A lone phenylalanine sits among the methionines, glutamines and other residues of a mostly helical site on the target, a VapC family toxin from a type II toxin-antitoxin system of an unclassified Limnothrix.

The target sequence is MNRPVLLDTGPLVAVMNRRDQFHSWAQQEMAMLQPPLLTCEAILVEAWFLLGRVPNGRSSLLRFLNQSELRIGIQFAQEKDRLLELMQRYSSVPMSVADACLVRLSEKFPTGVVLTLDSDFLVYRRFDREPIPTIMPPPC

The starting design, a 76-residue minibinder, is LARRNVFAAFVLYQSAEGDGLTPDEVRIADKRTDRDLREIARYFARQAAEDPKAARAARNVRQYLRERRRSGRSRD

Folding the sequences together gives this model.
């Protein structure tokens, strides 16, 4: 069974934007993915906003969503108490709703790995104590 | 299209802007077997009548496969 990949906004936007500093890295990582690929709606909203100024960015996102094995792995209403607790705990970072959802996804799928550009995931903890497994670009 | 190839196909389609694979796309294709690349090319070819970008993607993958085979670098 393939290890679940928990997709953050950064790599998703980077793969669709040729001018992104991490475009090449995101292409290589995306091409190697196999299902299951999981995310949350907050990340899709963030990506949609950011891709609005990228030529063909939003159409690329729509094609990705229509033709990929991407699944929404969290519902805010069912996870409300834990998400609010996380956002309060990390308010000084600050933690976005999308970040809180990914931390919660890592708790729900403990064998999973977060694919991200955001070094804040090195600060966040799952289960209030554990480092979160991540895939990030190497230091340049 | 096999599930293991879905995201690779997306990347190769998304980047199909010119004639032939870019160096980044070659690195992606190098990691795939000839069978997987033929499957991806067929997937694009099924869309080619309605989508010129898919037609270009199919041609680019097929050209790469011919060159890889000619050079003796085929991959199982």
């Amino acid at each position: 069974m393939n290890r679940p990949v928990l997709l953050d906004t950064g790599p998703l936007v980077a793969v669709m934007n040729r001018r992104d500093q991490f475009h090449s890295w995101a292409q290589q990582e995306m091409a190697m993915l196999q299902p299951p690929l999981l995310t949350c709606e907050a990340i899709l909203v963030e990506a949609w906003f950011l891709l609005g100024r990228v030529p063909n960015g939003r159409s690329s996102l729509l094609r990705f969503l229509n033709q990929s094995e991407l699944r929404i792995g969290i519902q805010f209403a069912q996870e409300k108490d834990r998400l609010l607790e996380l956002m309060q705990r990390y308010s000084s970072v600050p933690m976005s709703v999308a970040d809180a959802c990914l931390v919660r996804l890592s708790e729900k799928f403990p064998t999973g790995v977060v694919l991200t550009l955001d070094s804040d995931f090195l600060v966040y903890r799952r289960f209030d104590r554990e480092p979160i497994p991540t895939i990030m670009p190497p230091p340049c | 299209l096999a599930r293991r190839n879905v995201f690779a196909a997306f990347v190769l389609y998304q980047s199909a802007e010119g004639d032939g694979l870019t160096p980044d796309e070659v690195r992606i294709a190098d990691k795939r077997t000839d069978r997987d690349l033929r499957e991806i090319a067929r997937y694009f070819a099924r869309q080619a009548a309605e989508d010129p970008k898919a037609a270009r993607a199919a041609r680019n993958v097929r050209q790469y496969l011919r060159e890889r085979r000619r050079s003796g670098r085929s991959r199982d």

The binder meets this site mainly through its first two helices. Each mutant below is made from, and compared with, the best design so far, called the template. None of the structures or effects has been tested experimentally; all are computed predictions.

## Mutant 1: F7V, Q14S, Y43S

Which way does affinity move with F7V, Q14S and Y43S? Downward, by prediction. In the template, Phe7 lies against a largely hydrophobic target patch including Leu33, Leu37 and Phe64, while Gln14 and Tyr43 hydrogen-bond to the target's Ser60 and Gln67. Shorter side chains may not reach these partners, but the mutant cannot be placed reliably, and no single swap can be blamed.

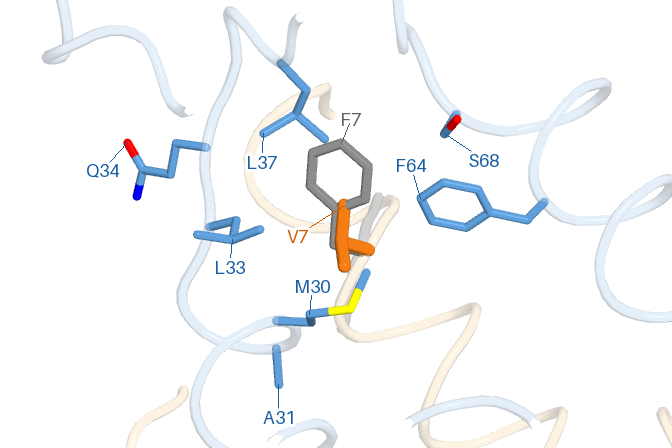
F7V near target Leu33, Leu37 and Phe64, with the old side chain gray, the new one orange and target residues blue. Each close-up shows one of several predicted models, with close polar atoms joined by dashes; the text follows the consensus of the predictions, so the two can differ.

## Mutant 2: E25Q

Does the E25Q mutant bind less well than the template? No, it is predicted to bind better, and becomes the new template. The swap removes a negative charge from the binder's second helix. Neither side chain touches the target consistently, so the contacts leave the gain unexplained.

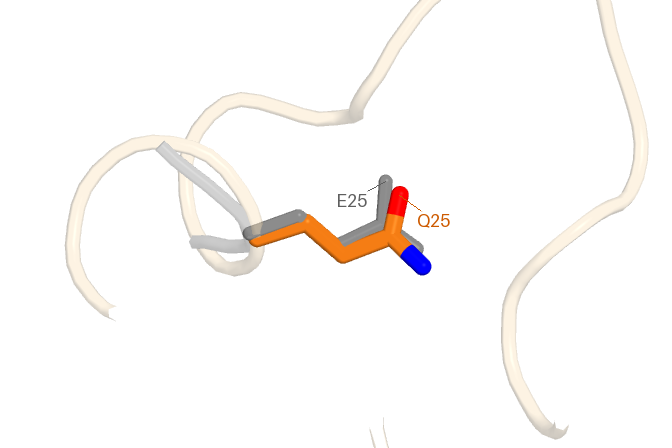
E25Q, with no target residue close enough to draw.

## Mutant 3: V6L

Does V6L improve binding, or is it a liability? Neither; it is predicted to be about neutral, so Val6 stays. This first-helix valine touches target Pro35 and Ser68. The longer leucine meets target Glu69 instead, and binder Phe7 loses target Met30, apparently an even trade.

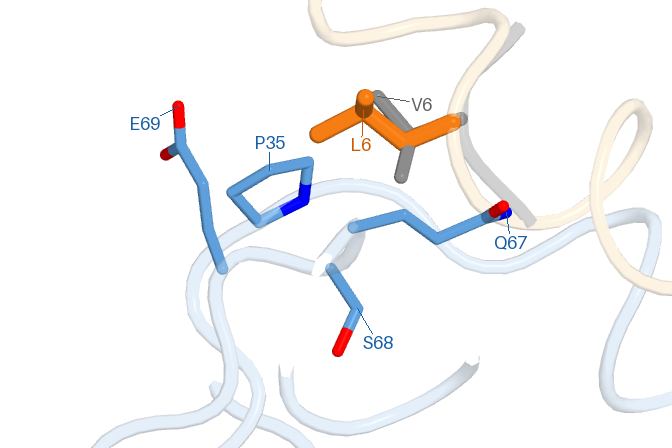
V6L beside target Pro35, Gln67, Ser68 and Glu69.

## Mutant 4: V11N

Suppose V11N is introduced: what happens to binding? Predicted binding falls sharply. Val11, in the binder's first helix, nestles against target Gln27, Met30 and Ala31. The mutant has no dependable modelled position, but a likely cause is the cost of burying a polar amide where a nonpolar side chain fits.

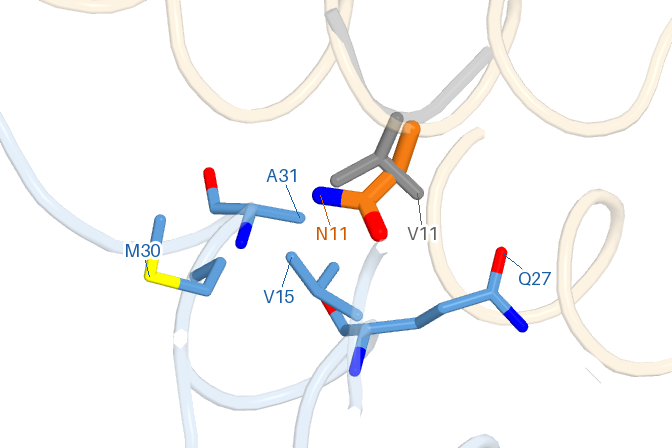
V11N laid onto the template's pose, near target Val15, Gln27, Met30 and Ala31.

## Mutant 5: R32F

Would R32F make the binder better? Probably, yes: the predicted gain is large, and the swap is kept. Arg32, in the loop after the binder's second helix, hydrogen-bonds to the backbone of target Ala31. Phenylalanine rests against target Met32 instead, and methionine's flexible, sulfur-bearing chain plausibly suits an aromatic ring. Binder Lys31 also reaches that methionine, and binder Arg4 gains a backbone hydrogen bond with target Gln34, although some other first-helix contacts lapse.

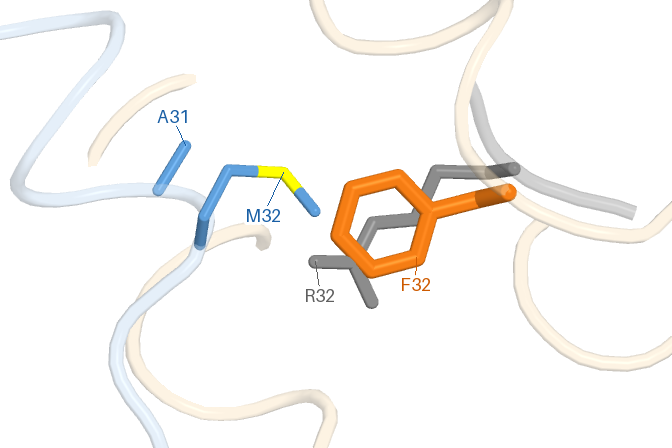
R32F beside target Ala31 and Met32.

## Mutant 6: F7K, V11Q, Q14I

In which direction do F7K, V11Q and Q14I move affinity? Steeply downward, in the prediction. Charged and polar groups replace the binder's Phe7 and Val11, which cover target residues such as Leu33 and Met30, while isoleucine cannot make Gln14's hydrogen bond to target Ser60. No trustworthy complex emerges. The result echoes V11N, though these swaps are not separated.

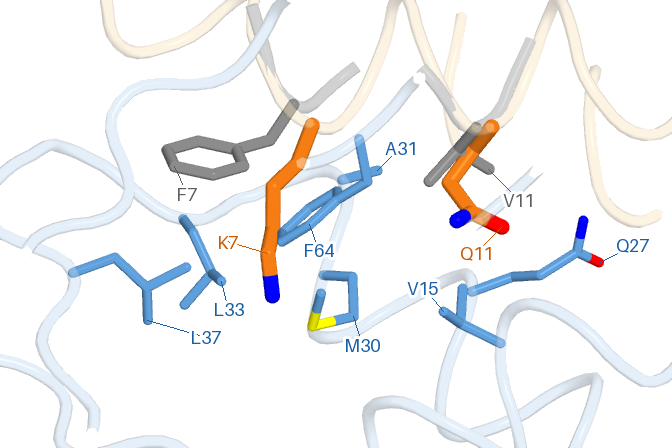
F7K and V11Q laid onto the template's pose, near target Met30, Ala31, Leu33 and Phe64.

## Mutant 7: Y13L, S15V, I28M

Does the mutant with Y13L, S15V and I28M bind less well than the template? Yes, it is expected to bind far less well. In the template, Tyr13 leans on target Arg63, Ser15 hydrogen-bonds to target Gln27, and Ile28 sits against target Gln27, Gln28 and Ala31. Losing the ring, the hydroxyl or isoleucine's branched shape could each matter, but the mutant's placement is too uncertain to tell.

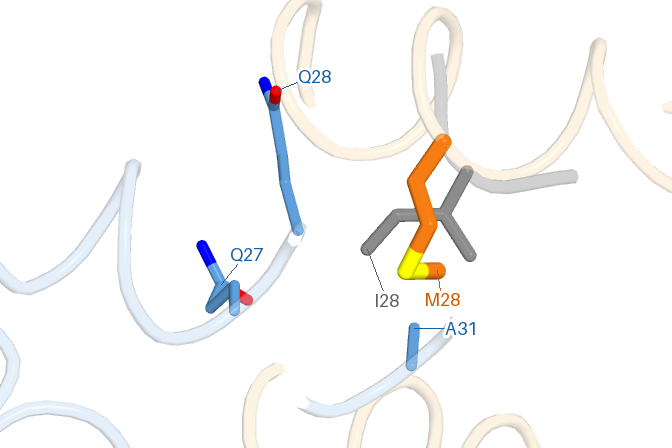
I28M beside target Gln27, Gln28 and Ala31.

## Mutant 8: I28Q

Is I28Q alone an improvement or a liability? It is a severe predicted liability. The binder's second helix loses its hydrophobic contact with target Gln27, Gln28 and Ala31, and no clear docking arrangement remains. Despite its glutamines, this patch seems to prefer a nonpolar partner, perhaps because their carbon stems and the alanine form the contact surface.

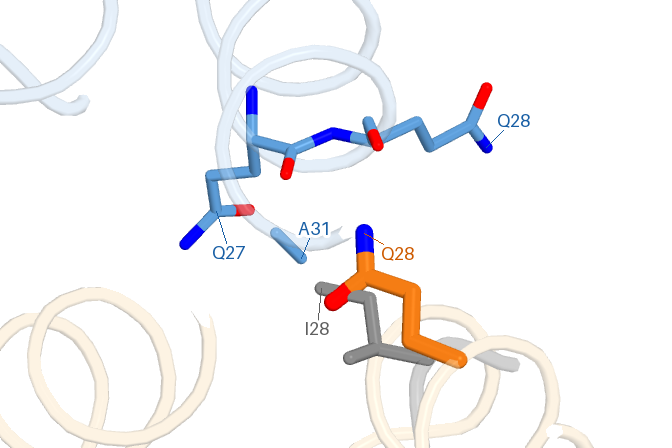
I28Q beside target Gln27, Gln28 and Ala31.

## Mutant 9: F7N, Y43D, E67R

What happens to binding if F7N, Y43D and E67R go in together? Predicted binding increases, and all three join the template. Binder Asn7 gives up phenylalanine's broad contact but touches target Ala31 and Leu33, hydrogen-bonding to the latter's backbone. Binder Ala8 also gains a backbone-to-backbone bond with target Ala31, while Gln14 loses its bond to target Ser60.

In the binder's third helix, Asp43 drops tyrosine's bond to target Gln67; in the fourth, position 67 has no steady contact before or after. The new backbone bonds may repay the losses, but no swap can be credited alone.

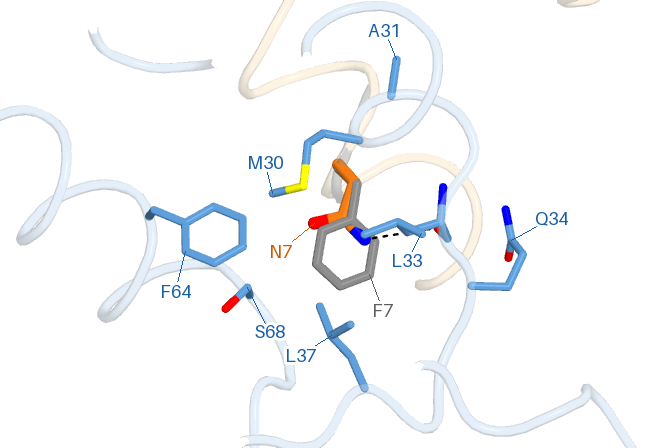
F7N among target Ala31, Leu33, Leu37 and Phe64.

## Mutant 10: A8F, F10L, I28Y

Would A8F, F10L and I28Y make a better binder? Probably not; the prediction is far worse. The binder's Ala8 and Ile28 both lie close to target Ala31, where large rings may not fit. Leucine also shrinks binder Phe10, which contacts target Met16, Ser60, Arg63 and Phe64. Without a reliable model of the complex, crowding and lost contact both remain possible.

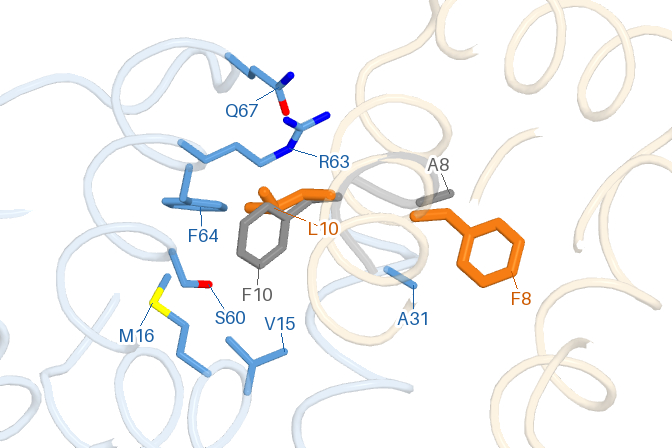
F10L and A8F laid onto the template's pose, near target Met16, Ala31, Arg63 and Phe64.

## Mutant 11: N5L, N7F, Q14N

Where does affinity go with N5L, N7F and Q14N? Downward, as modelled. Binder position 5 makes no steady contact either way. Restored Phe7 regains the patch around target Phe64 but forfeits the bond to target Leu33's backbone, and binder Arg4 loses its bond to target Gln34. Asn14 keeps a bond to target Val15 and trades target Gln27 for Ser60. Broader hydrophobic contact is evidently no guarantee of a gain.

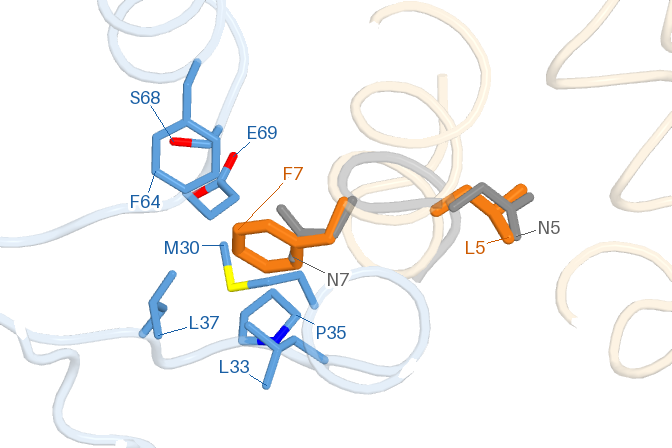
N7F and N5L, with target Leu33, Pro35, Leu37 and Phe64.

## Mutant 12: F10W

Does the F10W mutant bind less well than the template? Yes, its computed binding is weaker. Tryptophan keeps all of phenylalanine's partners and adds target Val15, but binder Gln14 loses its hydrogen bonds to target Val15 and Gln27, and binder Val6 leaves target Gln67. The larger ring may unsettle its neighbours along the first helix.

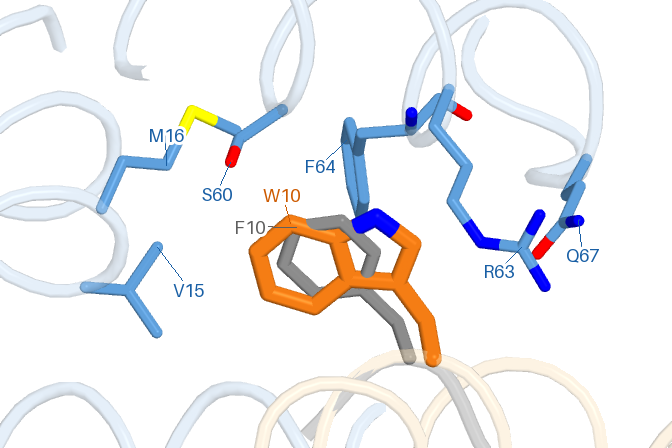
F10W among target Val15, Met16, Ser60, Arg63 and Phe64.

## Mutant 13: F10K

Does F10K help binding or hurt it? It is predicted to hurt badly. The binder loses the ring that lies against target Met16 and Phe64, and the mutant finds no convincing position. Lysine would probably bury a positive charge among these nonpolar groups, close to the like charge of target Arg63.

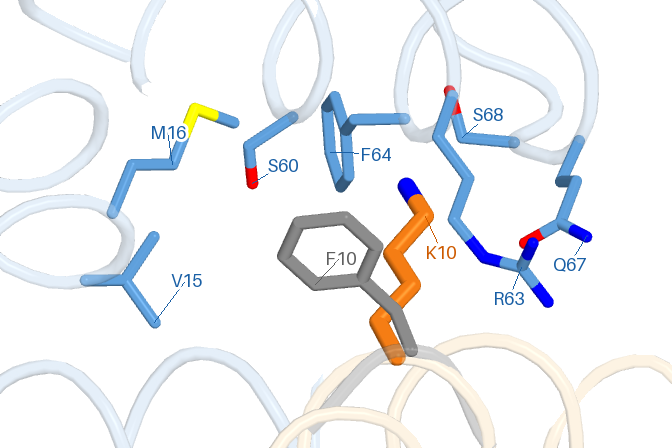
F10K laid onto the template's pose, near target Met16, Arg63 and Phe64.

## Mutant 14: E17W

If E17W is introduced, what happens to binding? Predicted binding stays about level, and the template keeps Glu17. This first-helix glutamate forms a salt bridge with target Arg18. Tryptophan instead lies against target Arg18 and Asn56, and binder Lys53 gains a hydrogen bond to that asparagine. These contacts seem to offset the lost charge pair.

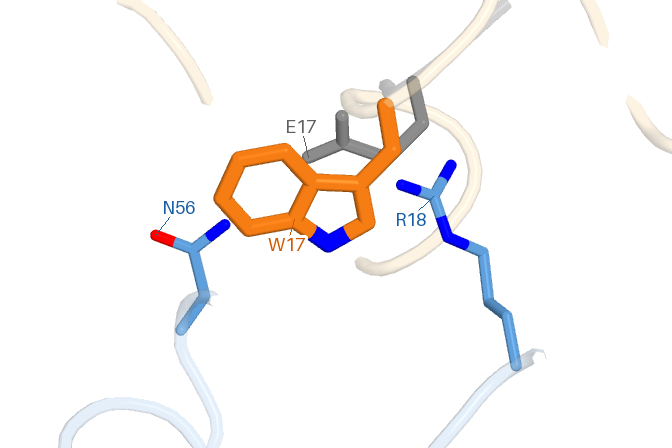
E17W beside target Arg18 and Asn56.

## Mutant 15: E17Y, I28T, K31T

Would E17Y, I28T and K31T improve the binder? Probably not; it looks worse in the prediction. Tyr17 exchanges the salt bridge with target Arg18 for contact with target Asn56. On the binder's second helix, Thr28 only grazes the patch isoleucine covers, and Thr31 scarcely reaches target Met32. Threonine may be too small at both places, though neither swap is tested alone.

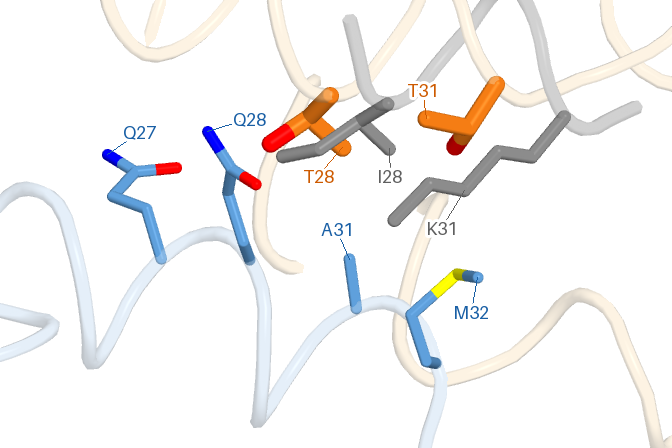
I28T and K31T beside target Gln27, Gln28, Ala31 and Met32.

## Mutant 16: Q14L

Which way does Q14L shift affinity? Hardly anywhere, by prediction, so Gln14 stays. Its hydrogen bonds to target Gln27 and the backbone of target Val15 give way to nonpolar contact with that valine. Binder Asp24 and Gln25 take up bonding to target Gln27, which may help compensate.

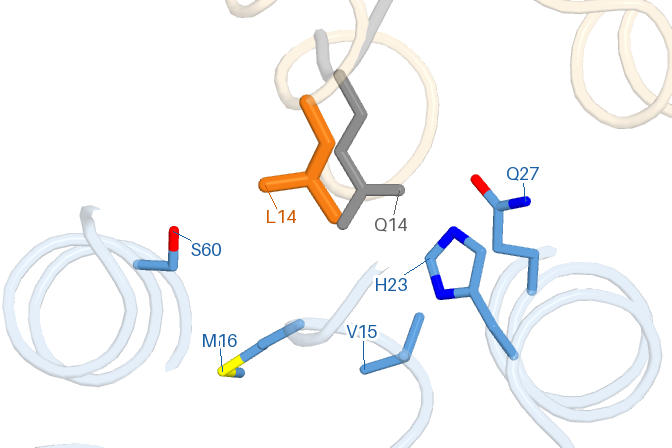
Q14L near target Val15, Met16, His23 and Gln27.

## Mutant 17: K31L

Does the K31L mutant bind less well than the template? Yes, its modelled binding is much weaker. Leucine touches target Met32 just as lysine does, so that contact does not explain the drop. Elsewhere, binder Gln14 and Asp24 lose hydrogen bonds with target Gln27 and Gln28, respectively, suggesting an effect that spreads beyond the swap.

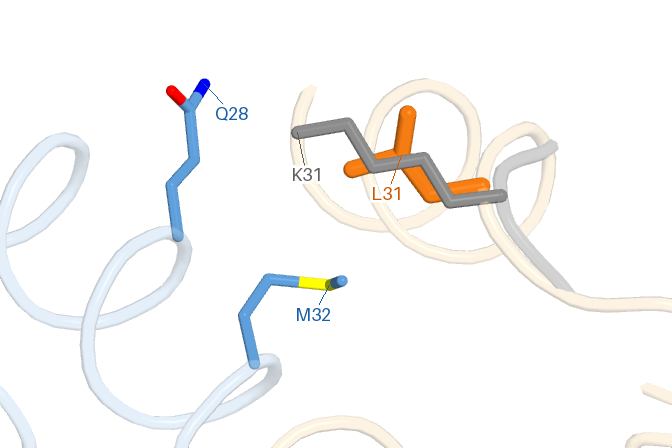
K31L beside target Gln28 and Met32.

## Mutant 18: Q14Y

Does Q14Y improve binding, or is it a liability? It is a major liability in the model. Tyrosine reaches target Met16, His23 and Ser60 and hydrogen-bonds to the methionine's backbone, replacing glutamine's bonds to target Val15 and Gln27. Since leucine sheds those bonds without a clear penalty, the ring's bulk is the likelier problem.

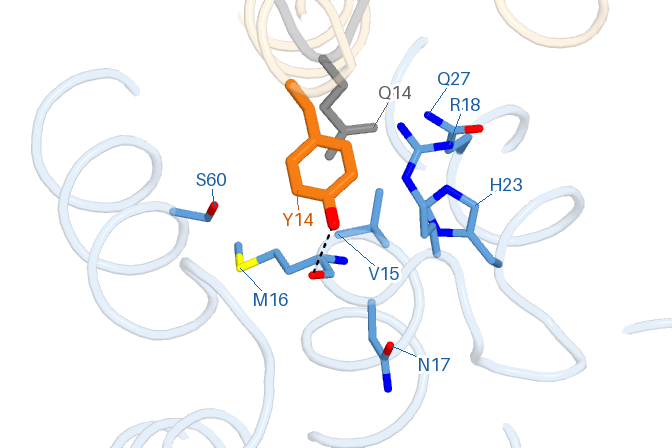
Q14Y among target Val15, Met16, His23, Gln27 and Ser60.

## Mutant 19: Q25P, K31R, R67E

Suppose Q25P, K31R and R67E are introduced: what becomes of binding? It is predicted to decrease greatly. Binder Arg31 still meets target Met32, and binder position 67 still has no steady partner. Pro25 loses a faint contact with target Gln27, while binder Gln14 switches from target Val15 and Gln27 to Ser60. Proline, lacking a backbone amide hydrogen, may disturb the second helix, but its effect is not isolated.

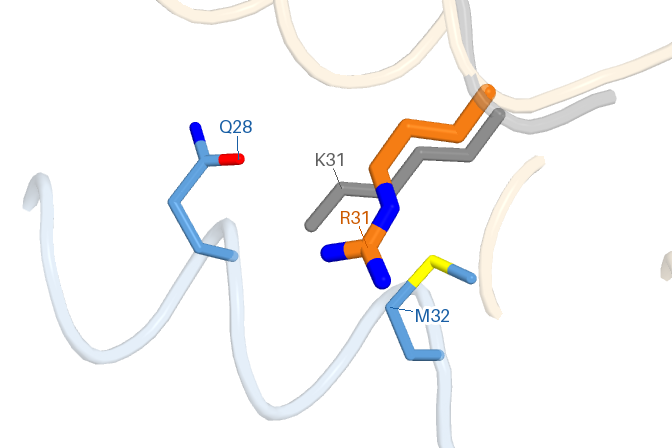
K31R beside target Gln28 and Met32.

## What the target favors

The best design is mutant 9, which carries F7N, E25Q, R32F, Y43D and E67R and is predicted to bind far better than the start.

Its sequence is LARRNVNAAFVLYQSAEGDGLTPDQVRIADKFTDRDLREIARDFARQAAEDPKAARAARNVRQYLRRRRRSGRSRD

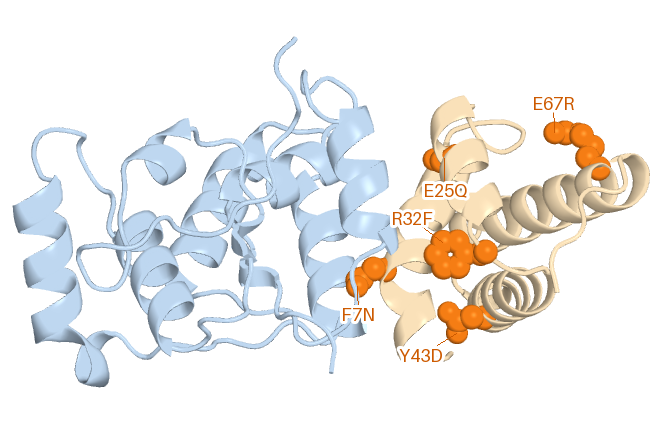
The whole final complex, with the target pale blue, the binder pale orange and side chains that differ from the start as orange spheres.

The predictions favor a closely fitted nonpolar core: binder Phe10 against target Met16 and Phe64, binder Val11 and Ile28 around target Gln27 and Ala31, and binder Phe32 against target Met32. Beside it they prefer lysine at binder position 31, and glutamine over glutamate at 25, for reasons the contacts do not settle. They also favor binder Asn7 bonding to the backbone of target Leu33, although that gain appears only alongside Y43D and E67R.

There is some latitude at binder positions 6 and 14, which tolerate leucine, and at 17, which tolerates tryptophan. The swaps to avoid are polar or charged side chains at 10, 11 and 28, oversized rings such as tryptophan at 10 or tyrosine at 14, and leucine at 31. On this target, the predictions reward a side chain that fits its place more reliably than one that simply touches more residues.